The target is bis(5'-nucleosyl)-tetraphosphatase [asymmetrical].

Target sequence: MPEIREKSCGIVLVNRGENDDSEVKFLLLHYPQGHFDFAKGHIEAGETELETAARELQEETGISEIEFYEGFREKISYQFRYEGKMIYKDVYFFIAETHETNVVLSHEHQGSGWFAYEEARKKITFDQSRKVLEKAHEYLVK

Starting nanobody, numbered sequentially along the chain: EVQLVESGGGVVQPGGSLRLSCVASRITSNMEIMAWYRQTPGNQRDWLATIFYNGRTYYADSVKGRFTVSRDNAKNTVYLQMNSLRPEDTALYYCRDVVTGYWGQGTLVTVSS

The two are predicted to dock like this:
Amino acid sequence: MPEIREKSCGIVLVNRGENDDSEVKFLLLHYPQGHFDFAKGHIEAGETELETAARELQEETGISEIEFYEGFREKISYQFRYEGKMIYKDVYFFIAETHETNVVLSHEHQGSGWFAYEEARKKITFDQSRKVLEKAHEYLVK
Amino acid sequence: EVQLVESGGGVVQPGGSLRLSCVASRITSNMEIMAWYRQTPGNQRDWLATIFYNGRTYYADSVKGRFTVSRDNAKNTVYLQMNSLRPEDTALYYCRDVVTGYWGQGTLVTVSS
């Protein structure tokens, strides 16, 4: 069976709010396939991982103002069959903060939302992405 | 250690232009994703523009069409071309490496008649 490897990058995007007692909120997108997940997308030739993550965020949500947090890079991996080929996909996630909370979704997505940690954890569909959220939360509370 | 150094600020009349530069040491910054911000007294720094190493750019609505960010990777330099300047553009302008979090010291732009 033909084997293809794909690489994507995404962002656990947070907003800390304007008030001191505001909870950190996480951005989740409602994908056309029905699942909730972080913004992410395929790496293009000539891009770094962080450039990919930032570009895909902008394309999917319109958000351009971000700053990355150092020292967070989490990988998930999965495989699936498509058109007679086995696709092996790695996705690398980074943490970034934005002050732009208004989301302008691409027409592909069903919706989006900013969720506090426990609600985001419940909404995320796939276990691997939920573990990324959990690790991001641990990073943020240290 | 000097990480990011902005220059090119000054006093200009309304409608005028200025070009800011930001030079980085390769030791402290790969300039992978760079941004310009500005700050007025008593306010937070406002994001203006971002530029990727590969040249992709994004702009805040408040400056789109008037400001242009560019880069010369051989010189490890990012530029902000500011046209049609208005009094409300008076601010301290900073460059930032948004991957490492480093800020420059800032360069002052004053727009007054």

All structures and binding effects here are model predictions, and experiments might show something different.

The first candidate carries T28I in CDR1 and N54I in CDR2. T28 has no lasting contact with the target, and N54 only grazes target G46, E47 and E51. The pair is predicted to strengthen binding, and this design becomes the current lead. I54 packs against target E51 and forms a backbone hydrogen bond with it, while I28 still makes no stable contact. N54I is therefore the likelier contributor, although neither swap is tested alone.

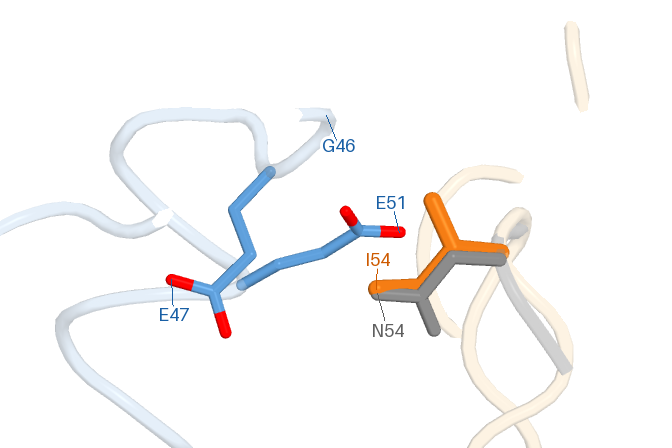
N54I near target G46, E47 and E51, with the old side chain gray, the new one orange and the target residues blue. Only one of the repeated predictions is pictured each time, with dashes for its possible hydrogen bonds; only those that persist from model to model count as bonds in the text.

Y58W and R96G replace a CDR2 tyrosine resting on target Q58 and S64 and a CDR3 arginine salt-bridged to target E67. The predicted effect is strongly negative. W58 also reaches target A54 and R55, but G96 loses contact, and framework Y37 loses its hydrogen bond to target E65. These losses may outweigh the gains, which include a salt bridge from binder R45 to target E67.

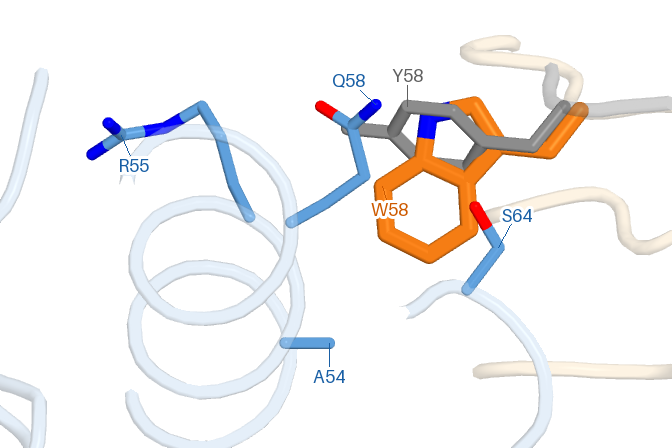
Y58W beside target A54, R55, Q58 and S64.

I54T and V98K alter the isoleucine on target E51 and a CDR3 valine whose backbone hydrogen-bonds to that of target F68. This candidate is expected to be a much weaker binder. It cannot be placed reliably on the target, so its contacts are unknown. Both swaps make a nonpolar side chain polar, which may disturb packing.

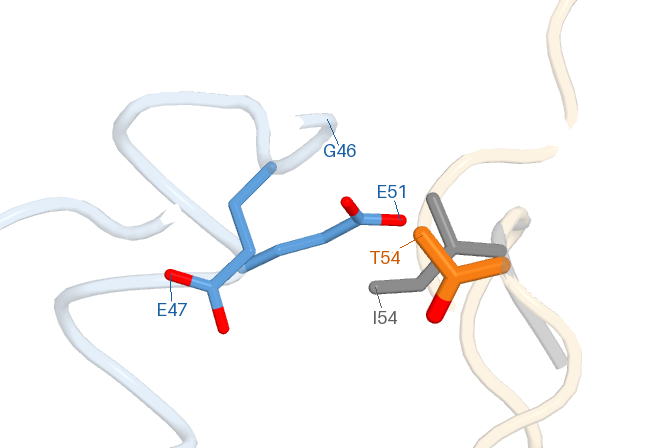
I54T laid onto the earlier design's pose, with target G46, E47 and E51.

Y53N and V98H change two residues that make backbone hydrogen bonds, to target E51 and F68 respectively. The swaps are predicted to weaken binding greatly. N53 keeps its bond, whereas H98 lies against target I66 and loses the bond to F68. Binder Y37, I54 and Y58 also lose contacts, suggesting that a poorly fitting ring at position 98 may shift the wider interface.

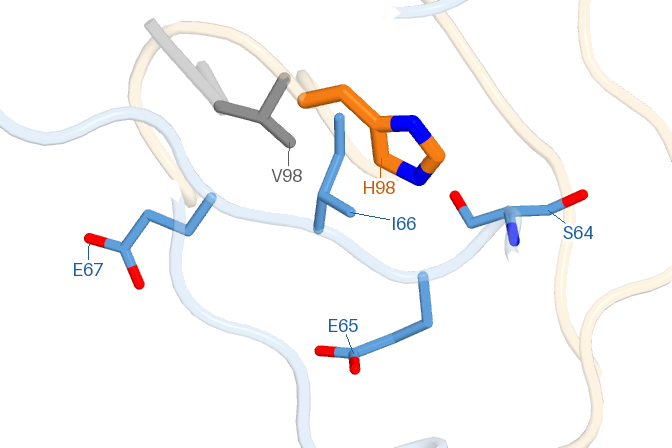
V98H with target S64, E65, I66 and E67.

R96L and T100Y replace the arginine paired with target E67 and a threonine that just brushes target E70. The predicted effect is negative. Y100 packs against target E70, and binder V98 against target I66 and F68, but L96 only skims I66 and E67. The added packing probably does not make up for the missing salt bridge.

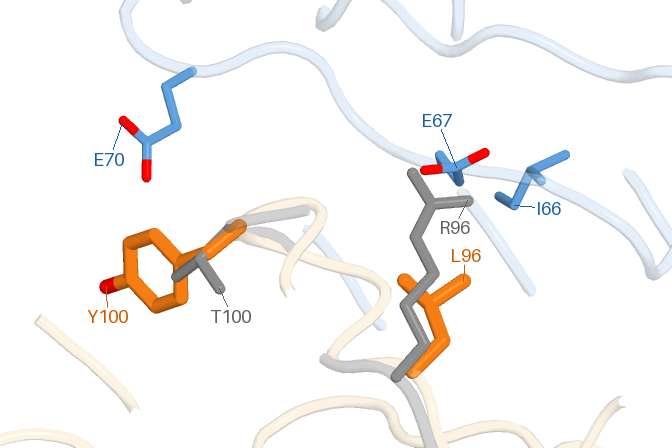
R96L and T100Y near target I66, E67 and E70.

The next candidate combines I33V and R56K. I33 sits against target L50 and E51, while R56 forms a salt bridge with target E44 and lies against the like-charged target R55. It is expected to be a far weaker binder than the current lead. No dependable binding geometry emerges. Both swaps are conservative but shorten the side chain, so reach may matter at one or both sites.

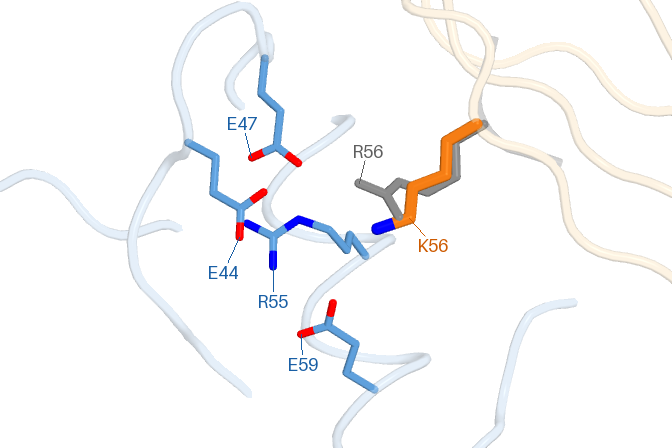
R56K among target E44, E47, R55 and E59.

R56K is then paired with R96L, exchanging the arginines that bridge to target E44 and E67. Together they are predicted to weaken binding sharply, and the binder's placement is uncertain. Lysine retains the charge at position 56, but may not reproduce the hydrogen bonds and packing of arginine's flat guanidinium group. Leucine at 96 cannot form a salt bridge at all.

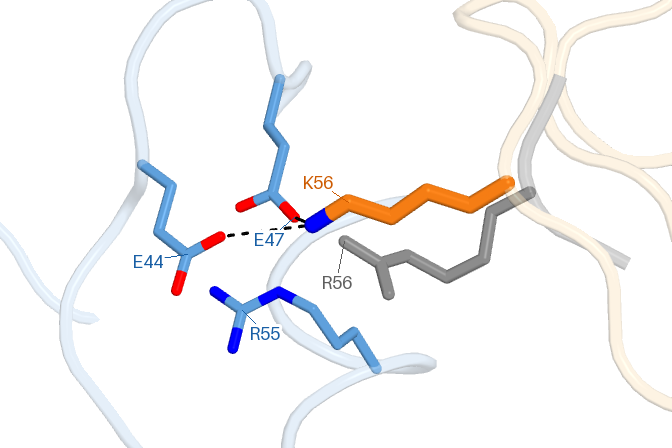
R56K beside target E44, E47 and R55.

I33L and V99I reshape two side chains that touch target L50, with I33 also meeting target E51. The predicted effect is large and negative, with no reliable model of the complex. Because both positions stay hydrophobic, the result hints that shape matters around target L50.

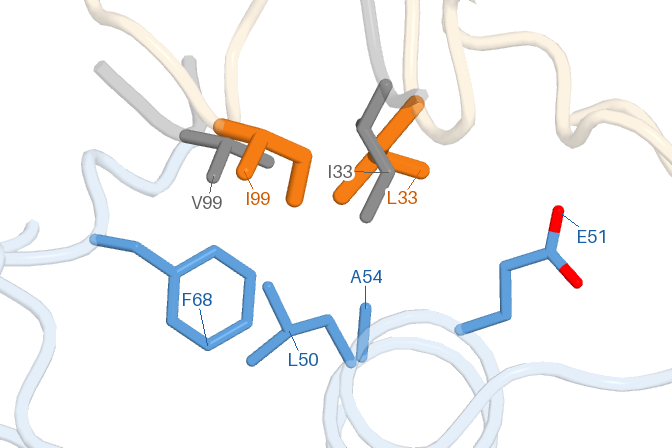
I33L and V99I with target L50, E51, A54 and F68.

R56N and T100R act on the arginine contacting target E44 and R55 and the threonine at the edge of target E70. This design is expected to be a much weaker binder. Its contacts cannot be assigned with confidence. A short, neutral asparagine cannot keep the salt bridge to target E44, which is one plausible cost.

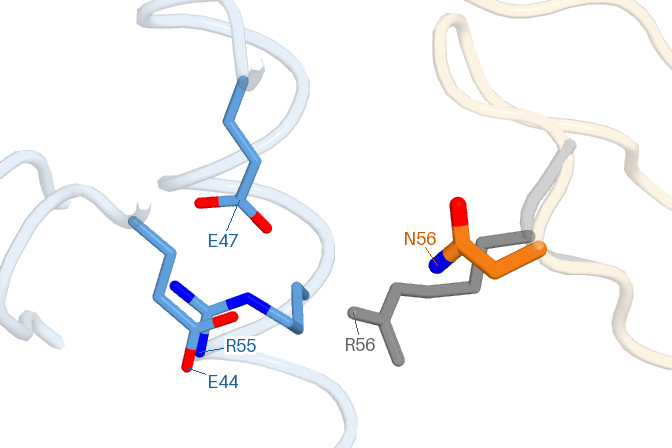
R56N overlaid on the earlier design's pose, near target E44, E47 and R55.

I33V and F52D involve residues lying on a target helix, I33 against L50 and E51, and F52 against E51, A54 and R55. They are predicted to weaken binding severely, and no convincing complex results. Aspartate removes a broad aromatic surface and would put a negative charge near target E51, though I33V may share the blame.

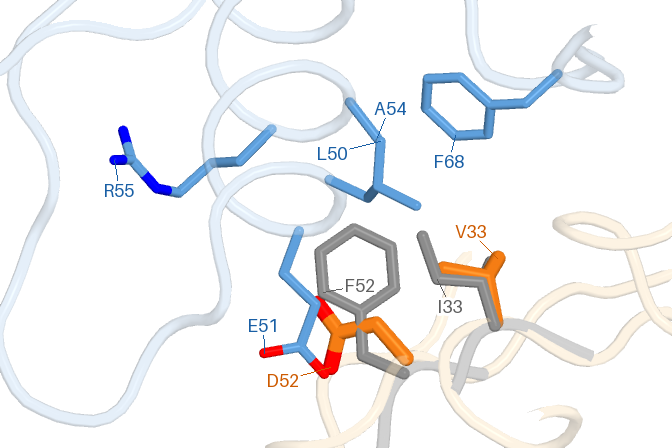
I33V and F52D laid onto the earlier design's pose, with target L50, E51, A54, R55 and F68.

Another candidate carries E32N and Y53R. E32 hydrogen-bonds to target T48 and packs against T48 and L50, while Y53 has a backbone hydrogen bond with target E51. The predicted effect is strongly negative. Both hydrogen bonds survive, and N32 trades its packing on target L50 for E51. These modest changes do not readily explain so large a drop.

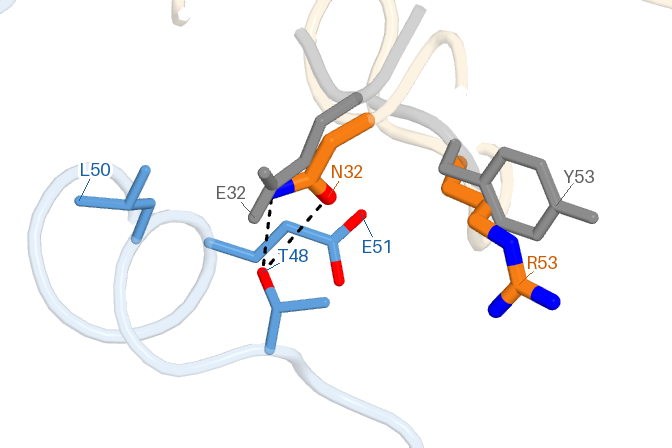
E32N and Y53R beside target T48, L50 and E51.

V98I and T100I modify CDR3, where V98 pairs with the backbone of target F68 and T100 lightly touches target E70. The candidate is expected to be a stronger binder and becomes the current lead. I98 keeps the backbone bond and adds packing against target I66 and E67, and I100 settles on target E70. The larger, still β-branched side chains probably fill space well enough to offset a lost hydrogen bond between binder Y37 and target E65.

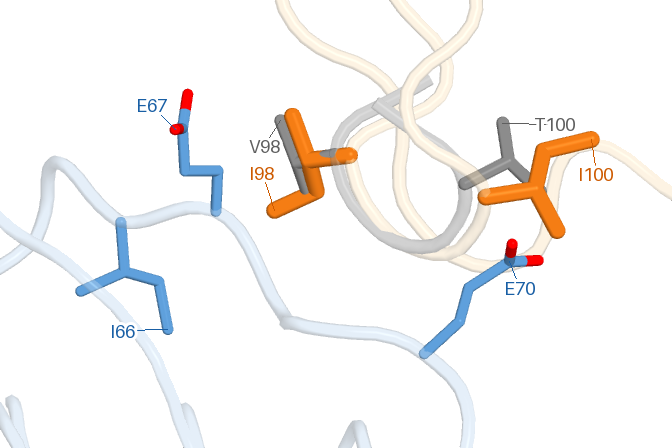
V98I and T100I near target I66, E67 and E70.

Y53R and G101R replace the tyrosine with a backbone bond to target E51 and a CDR3 glycine without stable contacts. The predicted effect is positive, and both swaps join the current lead. R101 forms salt bridges with target E67 and E97 and hydrogen-bonds to the backbone of target F68. R53 keeps the existing bond, Y37 regains its bond to target E65, and R96 retains its salt bridge but loses its packing. Charge pairing by R101 is the likeliest benefit. The presence of Y53R here also points to E32N as the liability in their earlier pairing.

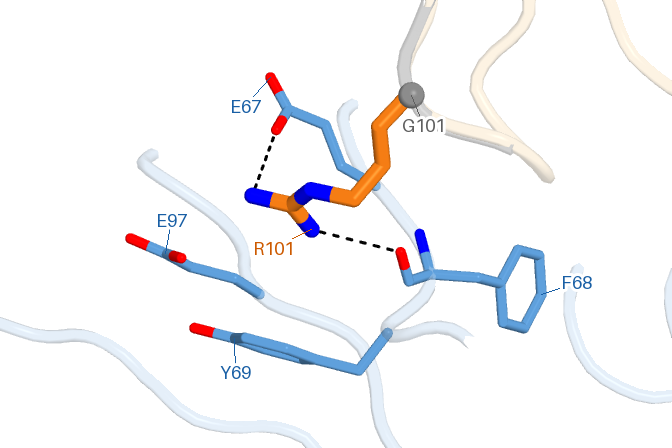
G101R with target E67, F68, Y69 and E97.

E32A and F52P remove the glutamate on target T48 and L50 and the ring covering target E51, A54 and R55. The pair is predicted to weaken binding greatly, leaving the binding mode unresolved. Alanine has no side-chain hydrogen bond to offer, and proline may distort CDR2 as well as giving up aromatic packing.

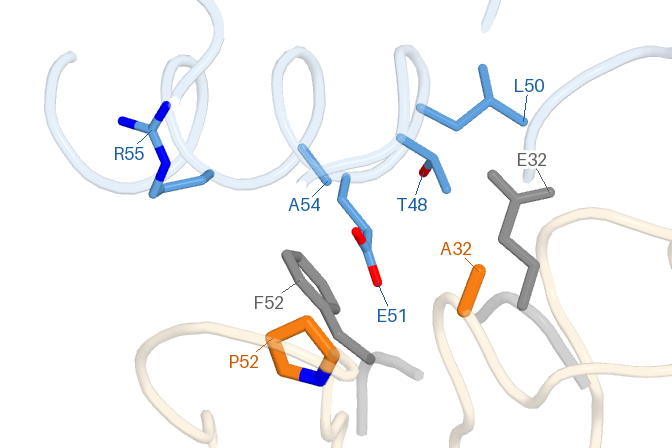
E32A and F52P among target T48, L50, E51, A54 and R55.

R56Y and I98L exchange the arginine at target E44 and R55 and the isoleucine that now rests on target I66 and F68. The result is expected to be a far weaker binder. Y56 still touches target R55 but lacks the salt bridge. L98 keeps its backbone bond while its packing moves to target E67. Either change could be responsible, and relieving the repulsion with target R55 apparently does not compensate.

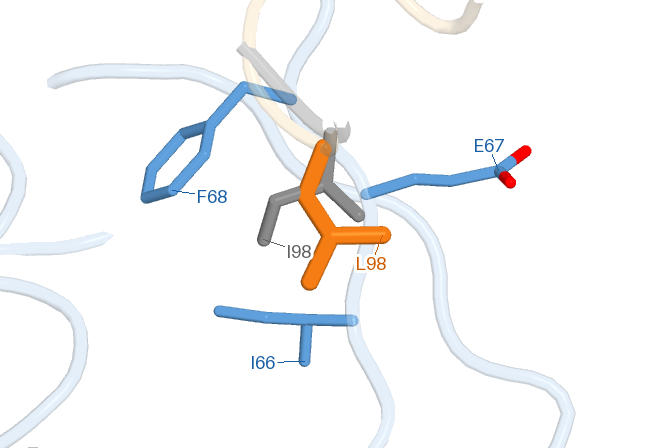
I98L beside target I66, E67 and F68.

I33L and R96N alter the isoleucine on target L50 and E51 and an arginine salt-bridged to target E67. The predicted effect is roughly neutral, so the current lead stays. L33 additionally reaches target F68, while N96 and binder W103 both hydrogen-bond to target E67. These bonds, with R101 now present, may cover for the lost salt bridge. The tolerance of L33 casts suspicion on its earlier partner V99I, although the backgrounds differ.

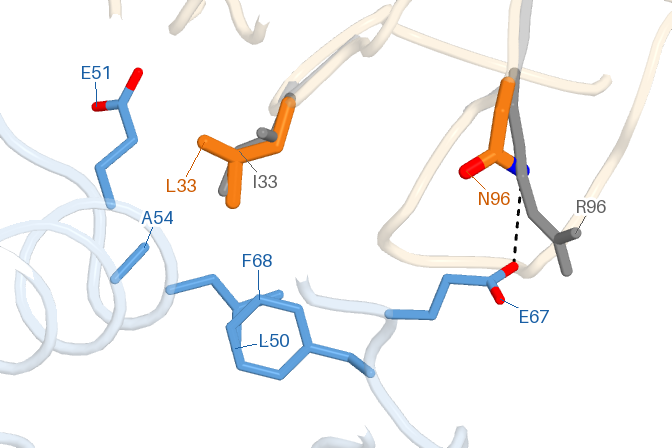
I33L and R96N with target L50, E51, A54, E67 and F68.

F52L and R101D replace the ring on target E51, A54 and R55 and the arginine bridging target E67 and E97. They are predicted to weaken binding substantially, and no trustworthy placement is found. Aspartate would probably be repelled by both target glutamates, and leucine may cover the helix less well than phenylalanine.

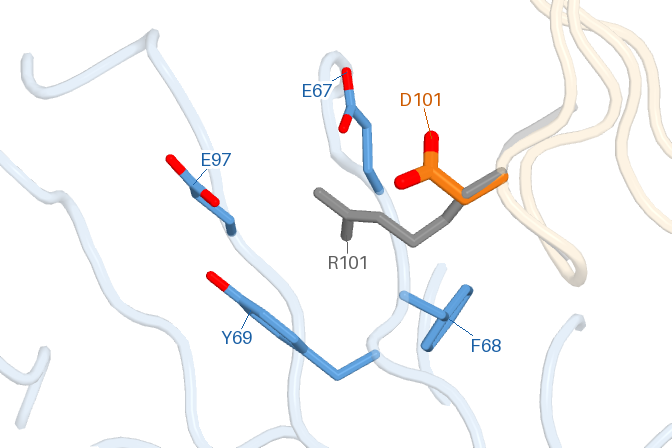
R101D superimposed on the earlier design's pose, with target E67, F68, Y69 and E97.

The best design carries T28I, Y53R, N54I, V98I, T100I and G101R. Its interface is modelled with confidence, and it is expected to be a much stronger binder than the starting nanobody.

Final sequence: EVQLVESGGGVVQPGGSLRLSCVASRIISNMEIMAWYRQTPGNQRDWLATIFRIGRTYYADSVKGRFTVSRDNAKNTVYLQMNSLRPEDTALYYCRDIVIRYWGQGTLVTVSS

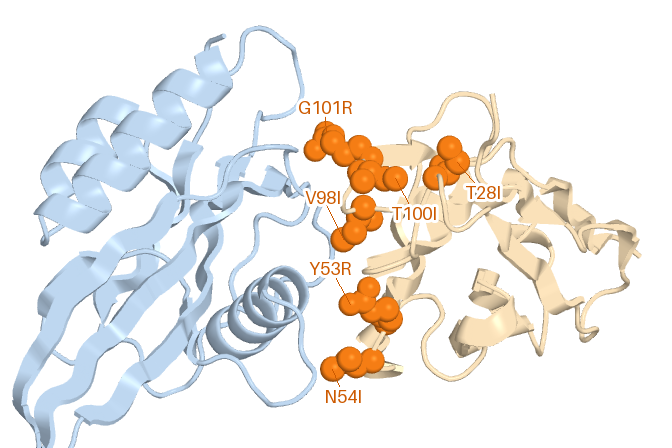
The whole final complex, with the target pale blue, the binder pale orange and the side chains that differ from the start as orange spheres.

The predictions favor a binder that engages two neighboring target surfaces. On the helix bearing target L50, E51, A54 and R55, they favor nonpolar packing from binder I33, I54 and V99 and an aromatic ring at 52. Binder E32 bonds to target T48 and R56 pairs with target E44 alongside this patch. Position 53 bonds through the backbone and accommodates tyrosine or arginine.

Along the target loop that begins at S64, binder Y37, W47 and Y58 supply supporting contacts. Here the predictions favor a β-branched hydrophobic residue at 98 that preserves the backbone bond to target F68, isoleucine at 100, and arginine at 101 facing target E67 and E97. Position 96 appears to need a polar partner for target E67, either arginine or, alongside L33 and R101, asparagine.

The predictions disfavor replacing binder E32, F52 or R56, shrinking I33, placing acidic residues at 52 or 101, using glycine or leucine at 96, and putting lysine, histidine or leucine at 98. Because every swap is made as part of a pair, these single-position preferences remain inferences.